# Designing a minibinder against a Desulfococcaceae UspA domain

The target was a UspA domain-containing protein from Desulfococcaceae, and the sequence used may be one domain of it. Its binding site comprised an exposed β-strand, a mostly hydrophobic patch on one side of that strand, and a helix and loop on the other.

Target sequence: MKKSILVALKDSESFNVVMAYVEALPLRFEALSITLCHVFRQPTASEALMGEDFIQKDFNRIRDMLQRAKERLVEAGFGEDQVVTELETTPYTTIAEGIISRFEKEKFDMVIIGRRKKSKSEEFVLGDVSVKLVRDLEKTAVLVIKSDAL

Starting binder, 92 residues: DDDDDDDDKNYKIEPIVDKENGNTVFLALAYEGDNIIMQIKIAAPKLSEKSIGKLIEKAKDLLKEFQEDKMPVFELVEKLKELVEEEVEEDQ

Computed backbone of the complex, before any changes:
């Protein structure tokens, strides 16, 4: 049976750690599909004031990041048709809202997200992205990969 | 303190069943010292204490295999999802 994985990436410290785990996924199964995406956050007031050119450059930067991530997976041995990049420009208040919205269009067997390591008090909080995803998304495993905060 | 600085062997991974507000969540938690480095979370409908015990014991064996044989994370996730489903079905 085909297995589908959603990977939510961002241009942050967690990018390389998340990619290392994705690269370790089983390579030889035609039944494996990987969707690489990014959830845009609402722009700040100063970002909005910088105008359309600033916002478009941000979209272009993220599109390029997703394409590089796909190229990296193909170099690691995934087929080009196994890996899809998706760039939705709709901004969301939270990463969880963006991922849940994406599930309305397509179901996934697993979601992979990266989080930076924080104090112990922040590691387990009701309302955390992964808890919301587990509650709202049936038959989906949520893999959370932590990276050091620089 | 031990002079051997062996990163491959310094993390631990263990199964936990967490019950929050009537929800049951299975976790496989990987950590180094006090720092959590990975979590695998799977929704698990409410289970009896006996079924939770069985799930934890089976998951411990699987996690040991993962840590020793270094199976891919995806394979671990699939096998953990199967273990949770089996215990849910037996508890029904």
């Amino acid at each position: 049976m085909k297995k589908s994985i959603l990977v939510a990436l961002k241009d942050s410290e967690s990018f390389n750690v998340v990619m290392a785990y994705v690269e370790a996924l089983p390579l030889r199964f035609e039944a494996l599909s990987i969707t690489l995406c990014h959830v845009f956050r609402q722009p700040t007031a100063s970002e909005a004031l910088m105008g359309e050119d600033f916002i478009q450059k941000d979209f272009n930067r993220i599109r390029d990041m997703l394409q590089r991530a796909k190229e990296r997976l193909v170099e690691a041995g995934f087929g080009e048709d196994q890996v899809v990049t998706e760039l939705e420009t709709t901004p969301y208040t939270t990463i969880a809202e963006g991922i849940i919205s994406r599930f309305e269009k397509e179901k996934f067997d697993m979601v992979i997200i990266g989080r930076r390591k924080k104090s112990k008090s922040e590691e387990f909080v009701l309302g955390d992205v992964s808890v919301k995803l587990v509650r709202d998304l049936e038959k989906t495993a949520v893999l959370v990969i932590k990276s050091d905060a620089l | 303190d031990d002079d051997d600085d062996d990163d491959d062997k310094n993390y631990k991974i263990e199964p936990i069943v967490d019950k929050e507000n009537g929800n049951t969540v299975f976790l496989a938690l990987a950590y180094e010292g006090d720092n959590i480095i990975m979590q695998i979370k799977i929704a698990a409908p409410k289970l009896s204490e006996k079924s939770i015990g069985k799930l934890i014991e089976k998951a411990k064996d699987l996690l040991k295999e993962f840590q020793e044989d270094k199976m891919p994370v995806f394979e671990l996730v699939e096998k953990l999802k199967e273990l949770v489903e089996e215990e849910v079905e037996e508890d029904q």

All structures and binding effects here were predicted, not measured, and could be mistaken.

In the starting design, the binder's fourth strand paired with the target strand running from Val142 to Lys146, while its second helix covered the hydrophobic patch. Each variant was made by substituting binder residues in the best design so far.

## The second helix and the paired strands

The first variant was F74E+L76A. On the binder's second helix, Phe74 lay against target Lys3, Ile5, Leu25, Pro26, Leu32 and Met110, while Leu76 had no lasting contact with the target. The model suggested that the pair left affinity far lower than before. The variant could not be placed reliably on the target. Burying a carboxylate in the hydrophobic patch was a likely cause, although L76A was not tested alone.

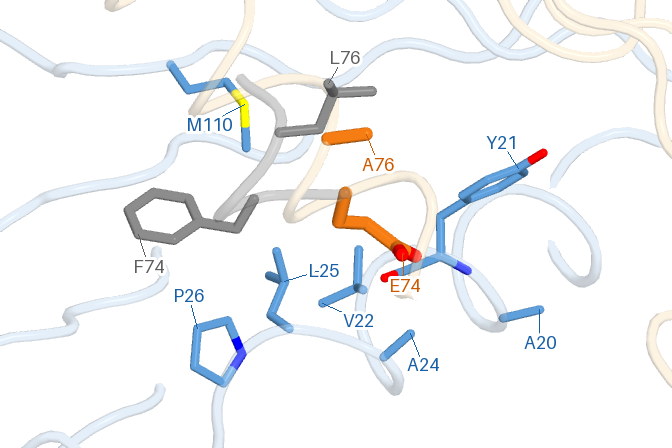
F74E+L76A laid onto the earlier design's pose near target Tyr21, Leu25, Pro26 and Met110, with old side chains gray, new ones orange and target residues blue. In every panel, a dashed line is a polar contact in that particular model; the text goes by what most predictions agree on, which may be fewer bonds.

In A43V+V77L, the residues replaced were Ala43 on the fourth strand, which grazed target Val134, and Val77 on the second helix, which rested on target Met110. Set against the starting design, this variant was predicted to be a far weaker binder. No dependable binding geometry emerged. Added bulk may have crowded the interface, but neither substitution could be singled out.

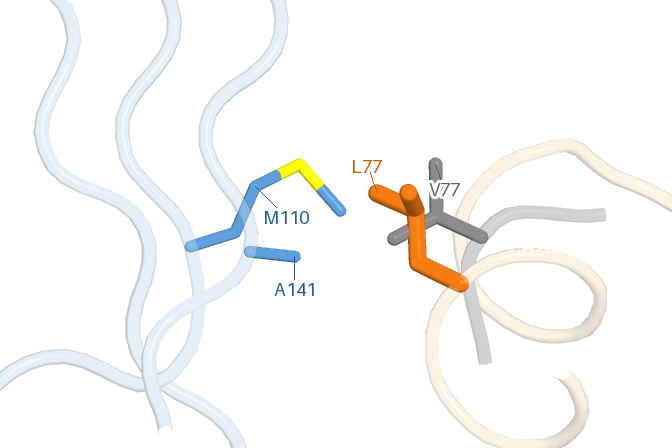
V77L beside target Met110 and Ala141.

I40P changed a residue in the middle of the fourth strand, where Ile40 touched target Leu143. Its predicted binding fell below that of the starting design, and its position on the target was uncertain. Proline lacks an amide hydrogen and fits poorly in β-strands, so it probably distorted the segment that paired with the target.

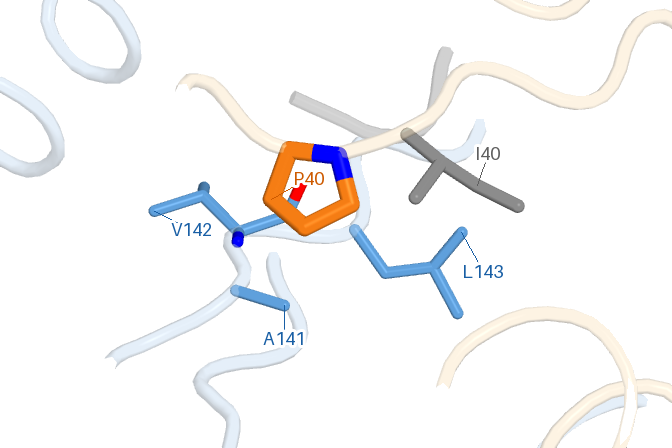
I40P laid onto the earlier design's pose, with target Ala141, Val142 and Leu143.

K41L altered the next residue along. Binder Lys41 touched and hydrogen-bonded to target Ser130, and its backbone paired with target Val142. The model put affinity higher than before, and K41L was carried forward. Leu41 kept the backbone bond and lay against target Ser130, Val134 and Val142, while binder Asp18 gained a salt bridge to target Arg135. A nonpolar side chain probably suited the two valines better than a charged one.

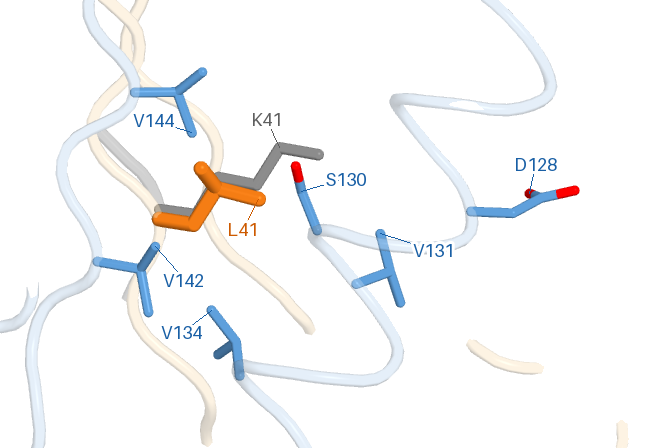
K41L among target Ser130, Val131, Val134 and Val142.

L41M+K81E replaced that leucine together with Lys81 of the second helix, which hydrogen-bonded to the backbone of target Asp109 and Lys139 and touched Ala141. Compared with the best design so far, the variant was a much weaker binder in the prediction. It had no reliable pose. Glutamate cannot donate hydrogen bonds to backbone carbonyls and might be repelled by target Asp109, though the more flexible methionine could also have contributed.

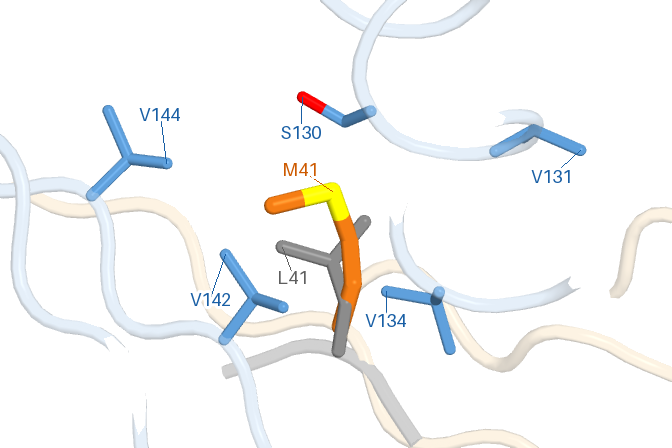
L41M near target Ser130, Val134 and Val142.

I37Y+K81S combined another substitution of Lys81 with one of Ile37, a fourth-strand residue whose backbone paired with target Lys146. The calculation placed it below the best design so far. Tyr37 preserved the backbone bond, whereas Ser81 lost the lysine's hydrogen bonds and only brushed target Ala141. Serine was probably too short to reach the target backbone, although a cost from the tyrosine could not be excluded.

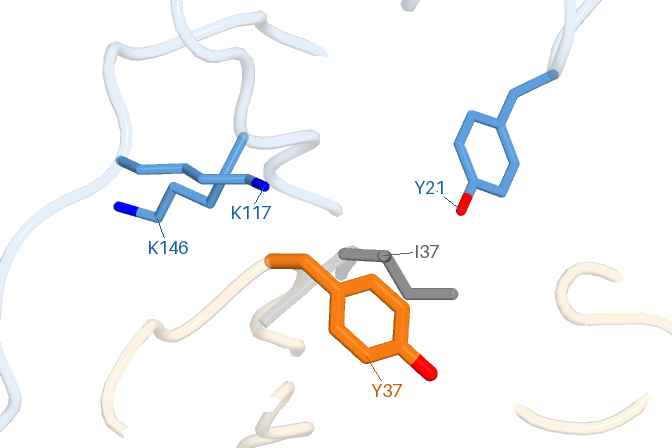
I37Y with target Tyr21, Lys117 and Lys146.

## The sheet face and the hydrophobic patch

V25I lengthened a side chain on the binder's third strand, where Val25 met target Val134. Modelled affinity came out higher than before, and the substitution was kept alongside K41L. Ile25 touched the same valine, so no new partner explained the gain. Its extra carbon may simply have filled the space better.

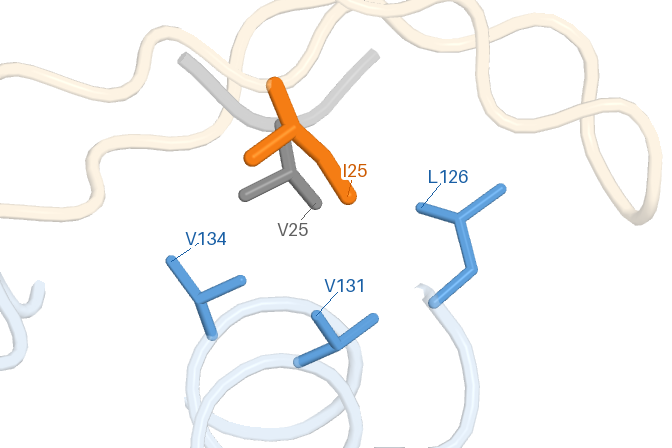
V25I facing target Leu126, Val131 and Val134.

P72N+F74L changed Pro72, a loop residue resting on target Pro26, and Phe74 in the hydrophobic patch. Set against the best design so far, the variant was predicted to be a stronger binder, and both substitutions were retained. Asn72 still met Pro26. Leu74 touched target Leu25, Pro26 and Phe29, a smaller and shifted footprint. Elsewhere, binder Leu29 reached target Glu123 and Phe124, binder Leu41 reached target Leu126, and binder Lys81 left target Ala141. The binder may have settled closer to the target loop, through either substitution or both.

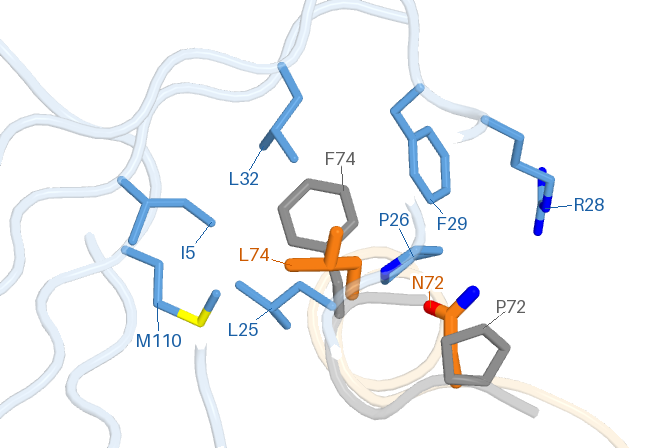
P72N+F74L near target Leu25, Pro26, Phe29 and Leu32.

Y31F+I36E+Q39E spanned the third and fourth strands. Binder Tyr31 touched target Lys120 and hydrogen-bonded to Glu123. Binder Ile36 touched target Lys118 and Glu123, pairing with the backbone of the former. Binder Gln39 paired with target Val144 and hydrogen-bonded to Lys146. The prediction ranked this variant below the best design so far. Phe31 moved to target Phe124, Glu36 made only glancing contacts, and Glu39 formed a salt bridge with target Lys146. Backbone pairing also shifted around binder residues 34 and 35. The new salt bridge apparently did not make up for the lost hydrogen bonds and packing.

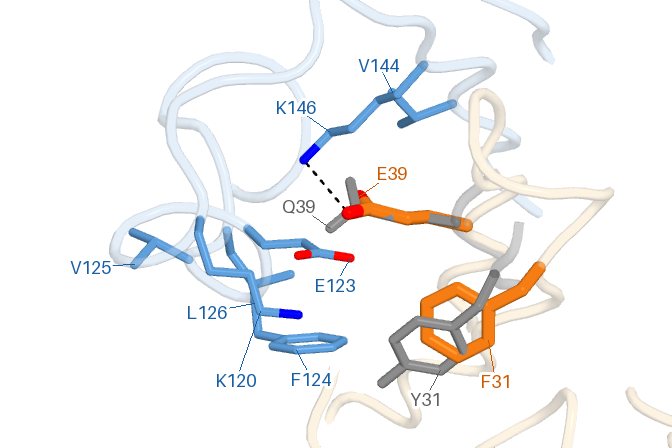
Y31F+Q39E with target Lys120, Glu123, Phe124, Val144 and Lys146.

In E14N+L27S+D34S, the binder's loop residue Glu14 had touched target Phe124, its third-strand Leu27 had touched target Phe124 and Leu126, and its loop residue Asp34 had paired with the backbone of target Lys120. The model suggested higher affinity than before, and all three were carried forward. Asn14 stayed on Phe124, Ser27 hardly reached it, and Ser34 had no stable partner. Binder Tyr31 gained packing against target Glu123, and binder Glu32 gained packing and a hydrogen bond with target Tyr21, but contacts with target Lys117 and Lys118 were lost. These changes did not clearly explain the improvement.

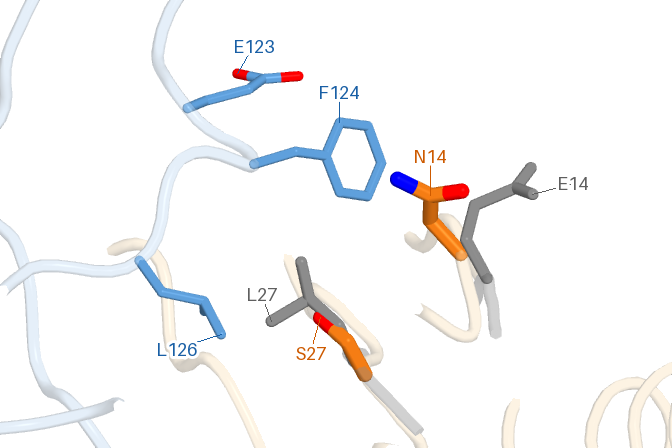
E14N+L27S beside target Glu123, Phe124 and Leu126.

## The target's loop and helix

K12M+D18E+A43L involved three binder strands. Lys12 formed a salt bridge with target Glu123 and touched Phe124, Asp18 formed one with target Arg135, and Ala43 sat against target Val134. The variant was computed to be a far weaker binder than the best design so far. Met12 lost its salt bridge, Glu18 kept its own, and Leu43 additionally reached Arg135. Binder Asn14, Leu29 and Tyr31 each lost an interaction with target Glu123 or Phe124. A looser hold on that loop may have caused the drop, but it could not be traced to one substitution.

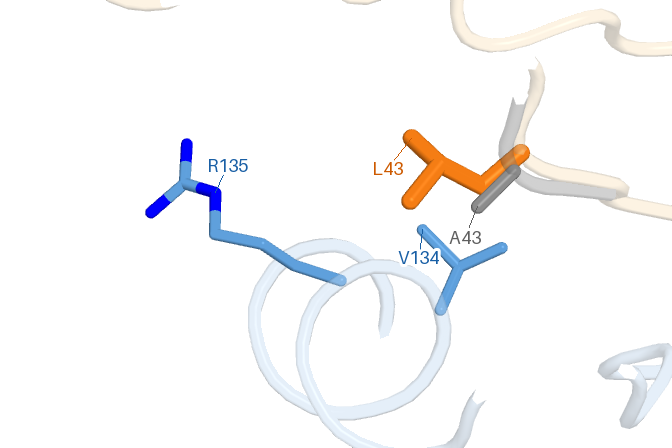
A43L next to target Val134 and Arg135.

I16D replaced a second-strand isoleucine that lay against target Leu126. The calculation placed it far below the best design so far and gave no trustworthy pose. Aspartate probably both removed a hydrophobic contact and put a charge against a nonpolar part of the loop.

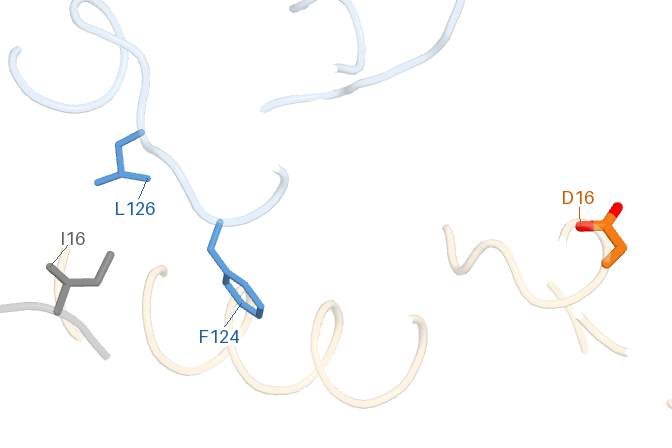
I16D laid onto the earlier design's pose, with target Phe124 and Leu126.

## The fourth strand and its flanks

L41N+A43E+L74F affected both sides of the paired strands. Binder Leu41 touched target Leu126, Val134 and Val142, Ala43 touched target Val134, and Leu74 touched target Leu25, Pro26, Phe29 and Leu32. The model left affinity far lower than before. Asn41 kept the backbone pairing but exchanged its hydrophobic contacts for a hydrogen bond to target Ser130. Glu43 stayed on Val134, and Phe74 regained most of its original partners. The polar residue at position 41 was a plausible cause, given the earlier advantage of leucine over lysine, though its effect was not isolated.

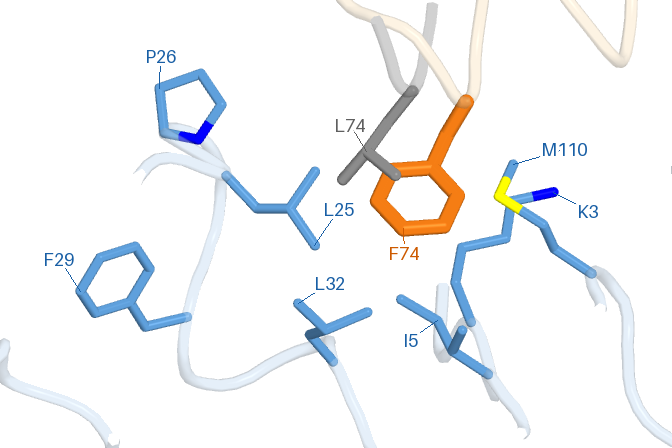
L74F among target Lys3, Ile5, Leu25, Leu32 and Met110.

Q39K changed the glutamine that paired with the backbone of target Val144 and hydrogen-bonded to Lys146. Against the best design so far, it was predicted to be a much weaker binder. Lys39 retained the pairing and bonded to the backbone of target Val125, but its positive charge sat close to target Lys146. Repulsion in place of a hydrogen bond was the likely reason.

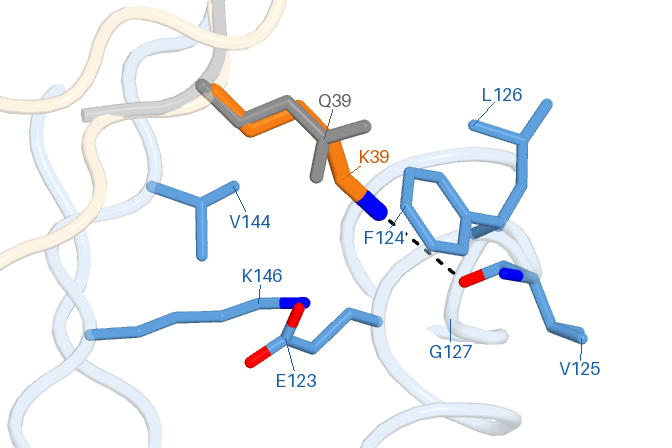
Q39K near target Val125, Val144 and Lys146.

A43K put a long, charged side chain where alanine had touched target Val134. Its predicted binding was about level with the best design so far, and it was not adopted. Lys43 touched target Val134 and Arg135, bonded to the backbone of Arg135 and Leu137, and formed a salt bridge with Glu138. The cost of desolvating and ordering a flexible lysine may have cancelled these gains.

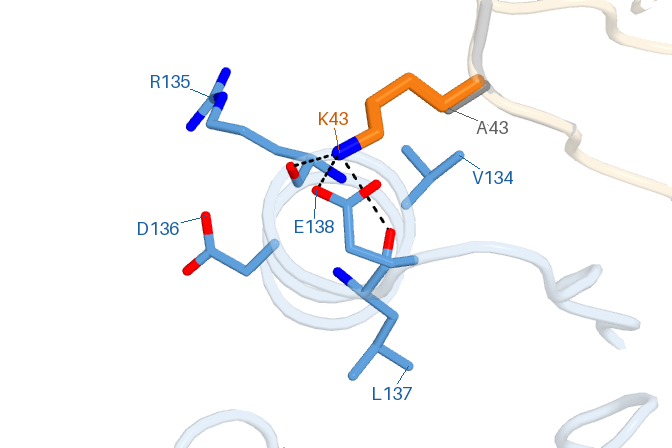
A43K with target Val134, Arg135, Leu137 and Glu138.

E32A+I37V shortened two binder side chains. Glu32 on the third strand touched and hydrogen-bonded to target Tyr21, while Ile37 touched target Lys117 and paired with Lys146. The model suggested far lower affinity than before and could not position the variant with confidence. Reduced packing at this end of the sheet may have been responsible, with the share of each substitution unknown.

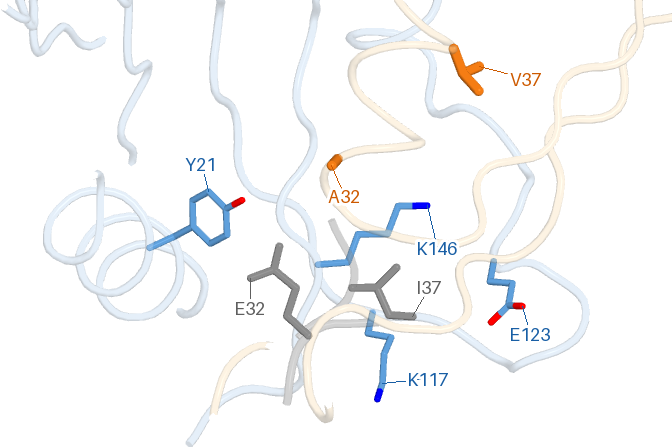
E32A+I37V laid onto the earlier design's pose, near target Tyr21, Lys117 and Lys146.

K12Q removed the charge of the first-strand lysine that bridged to target Glu123 and touched Phe124. Set against the best design so far, the variant was predicted to be a roughly equivalent binder, and Lys12 stayed. Gln12 kept the Phe124 contact, while the salt bridge disappeared, as did the hydrogen bond from binder Glu32 to target Tyr21. Neither polar interaction therefore seemed essential.

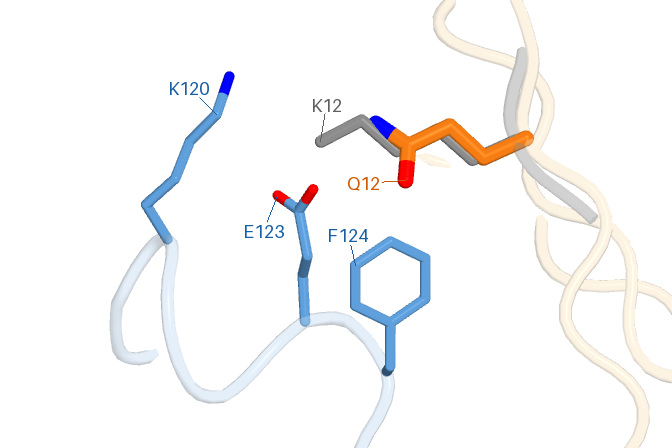
K12Q beside target Lys120, Glu123 and Phe124.

## The whole interface

The best design overall was the one produced by E14N+L27S+D34S, which also carried K41L, V25I and P72N+F74L. It was predicted to bind far better than the starting design, and its interface was modelled with confidence.

Final sequence: DDDDDDDDKNYKINPIVDKENGNTIFSALAYEGSNIIMQILIAAPKLSEKSIGKLIEKAKDLLKEFQEDKMNVLELVEKLKELVEEEVEEDQ

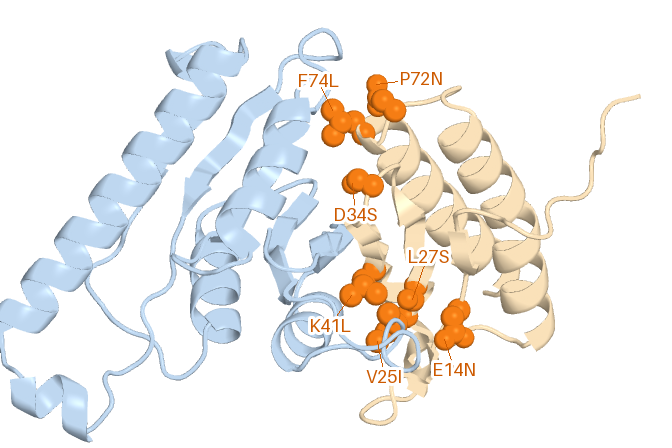
The final complex, with the target pale blue, the binder pale orange and side chains that differ from the start as orange spheres.

The predictions favored a binder whose fourth strand paired, through positions 37, 39 and 41, with target Lys146, Val144 and Val142. Along that strand they preferred a neutral hydrogen-bonding glutamine to lysine at 39, and isoleucine to proline at 40. The clearest side-chain preference was for aliphatic residues facing target Leu126, Val134 and Val142, supplied by binder Ile16, Ile25 and Leu41, each supported by a single substitution.

On the second helix, the evidence came only from combined substitutions. It favored a hydrophobic residue at 74 (leucine, together with Asn72), valine at 77, and a lysine at 81 able to reach the target backbone. Lysine at 43 and glutamine at 12 made little predicted difference, despite adding or removing a salt bridge.

The changes to avoid, by these predictions, were proline in the paired strand, a positive charge beside target Lys146, charged or polar residues at binder positions 16, 41 and probably 74, and shortening Glu32 and Ile37 together.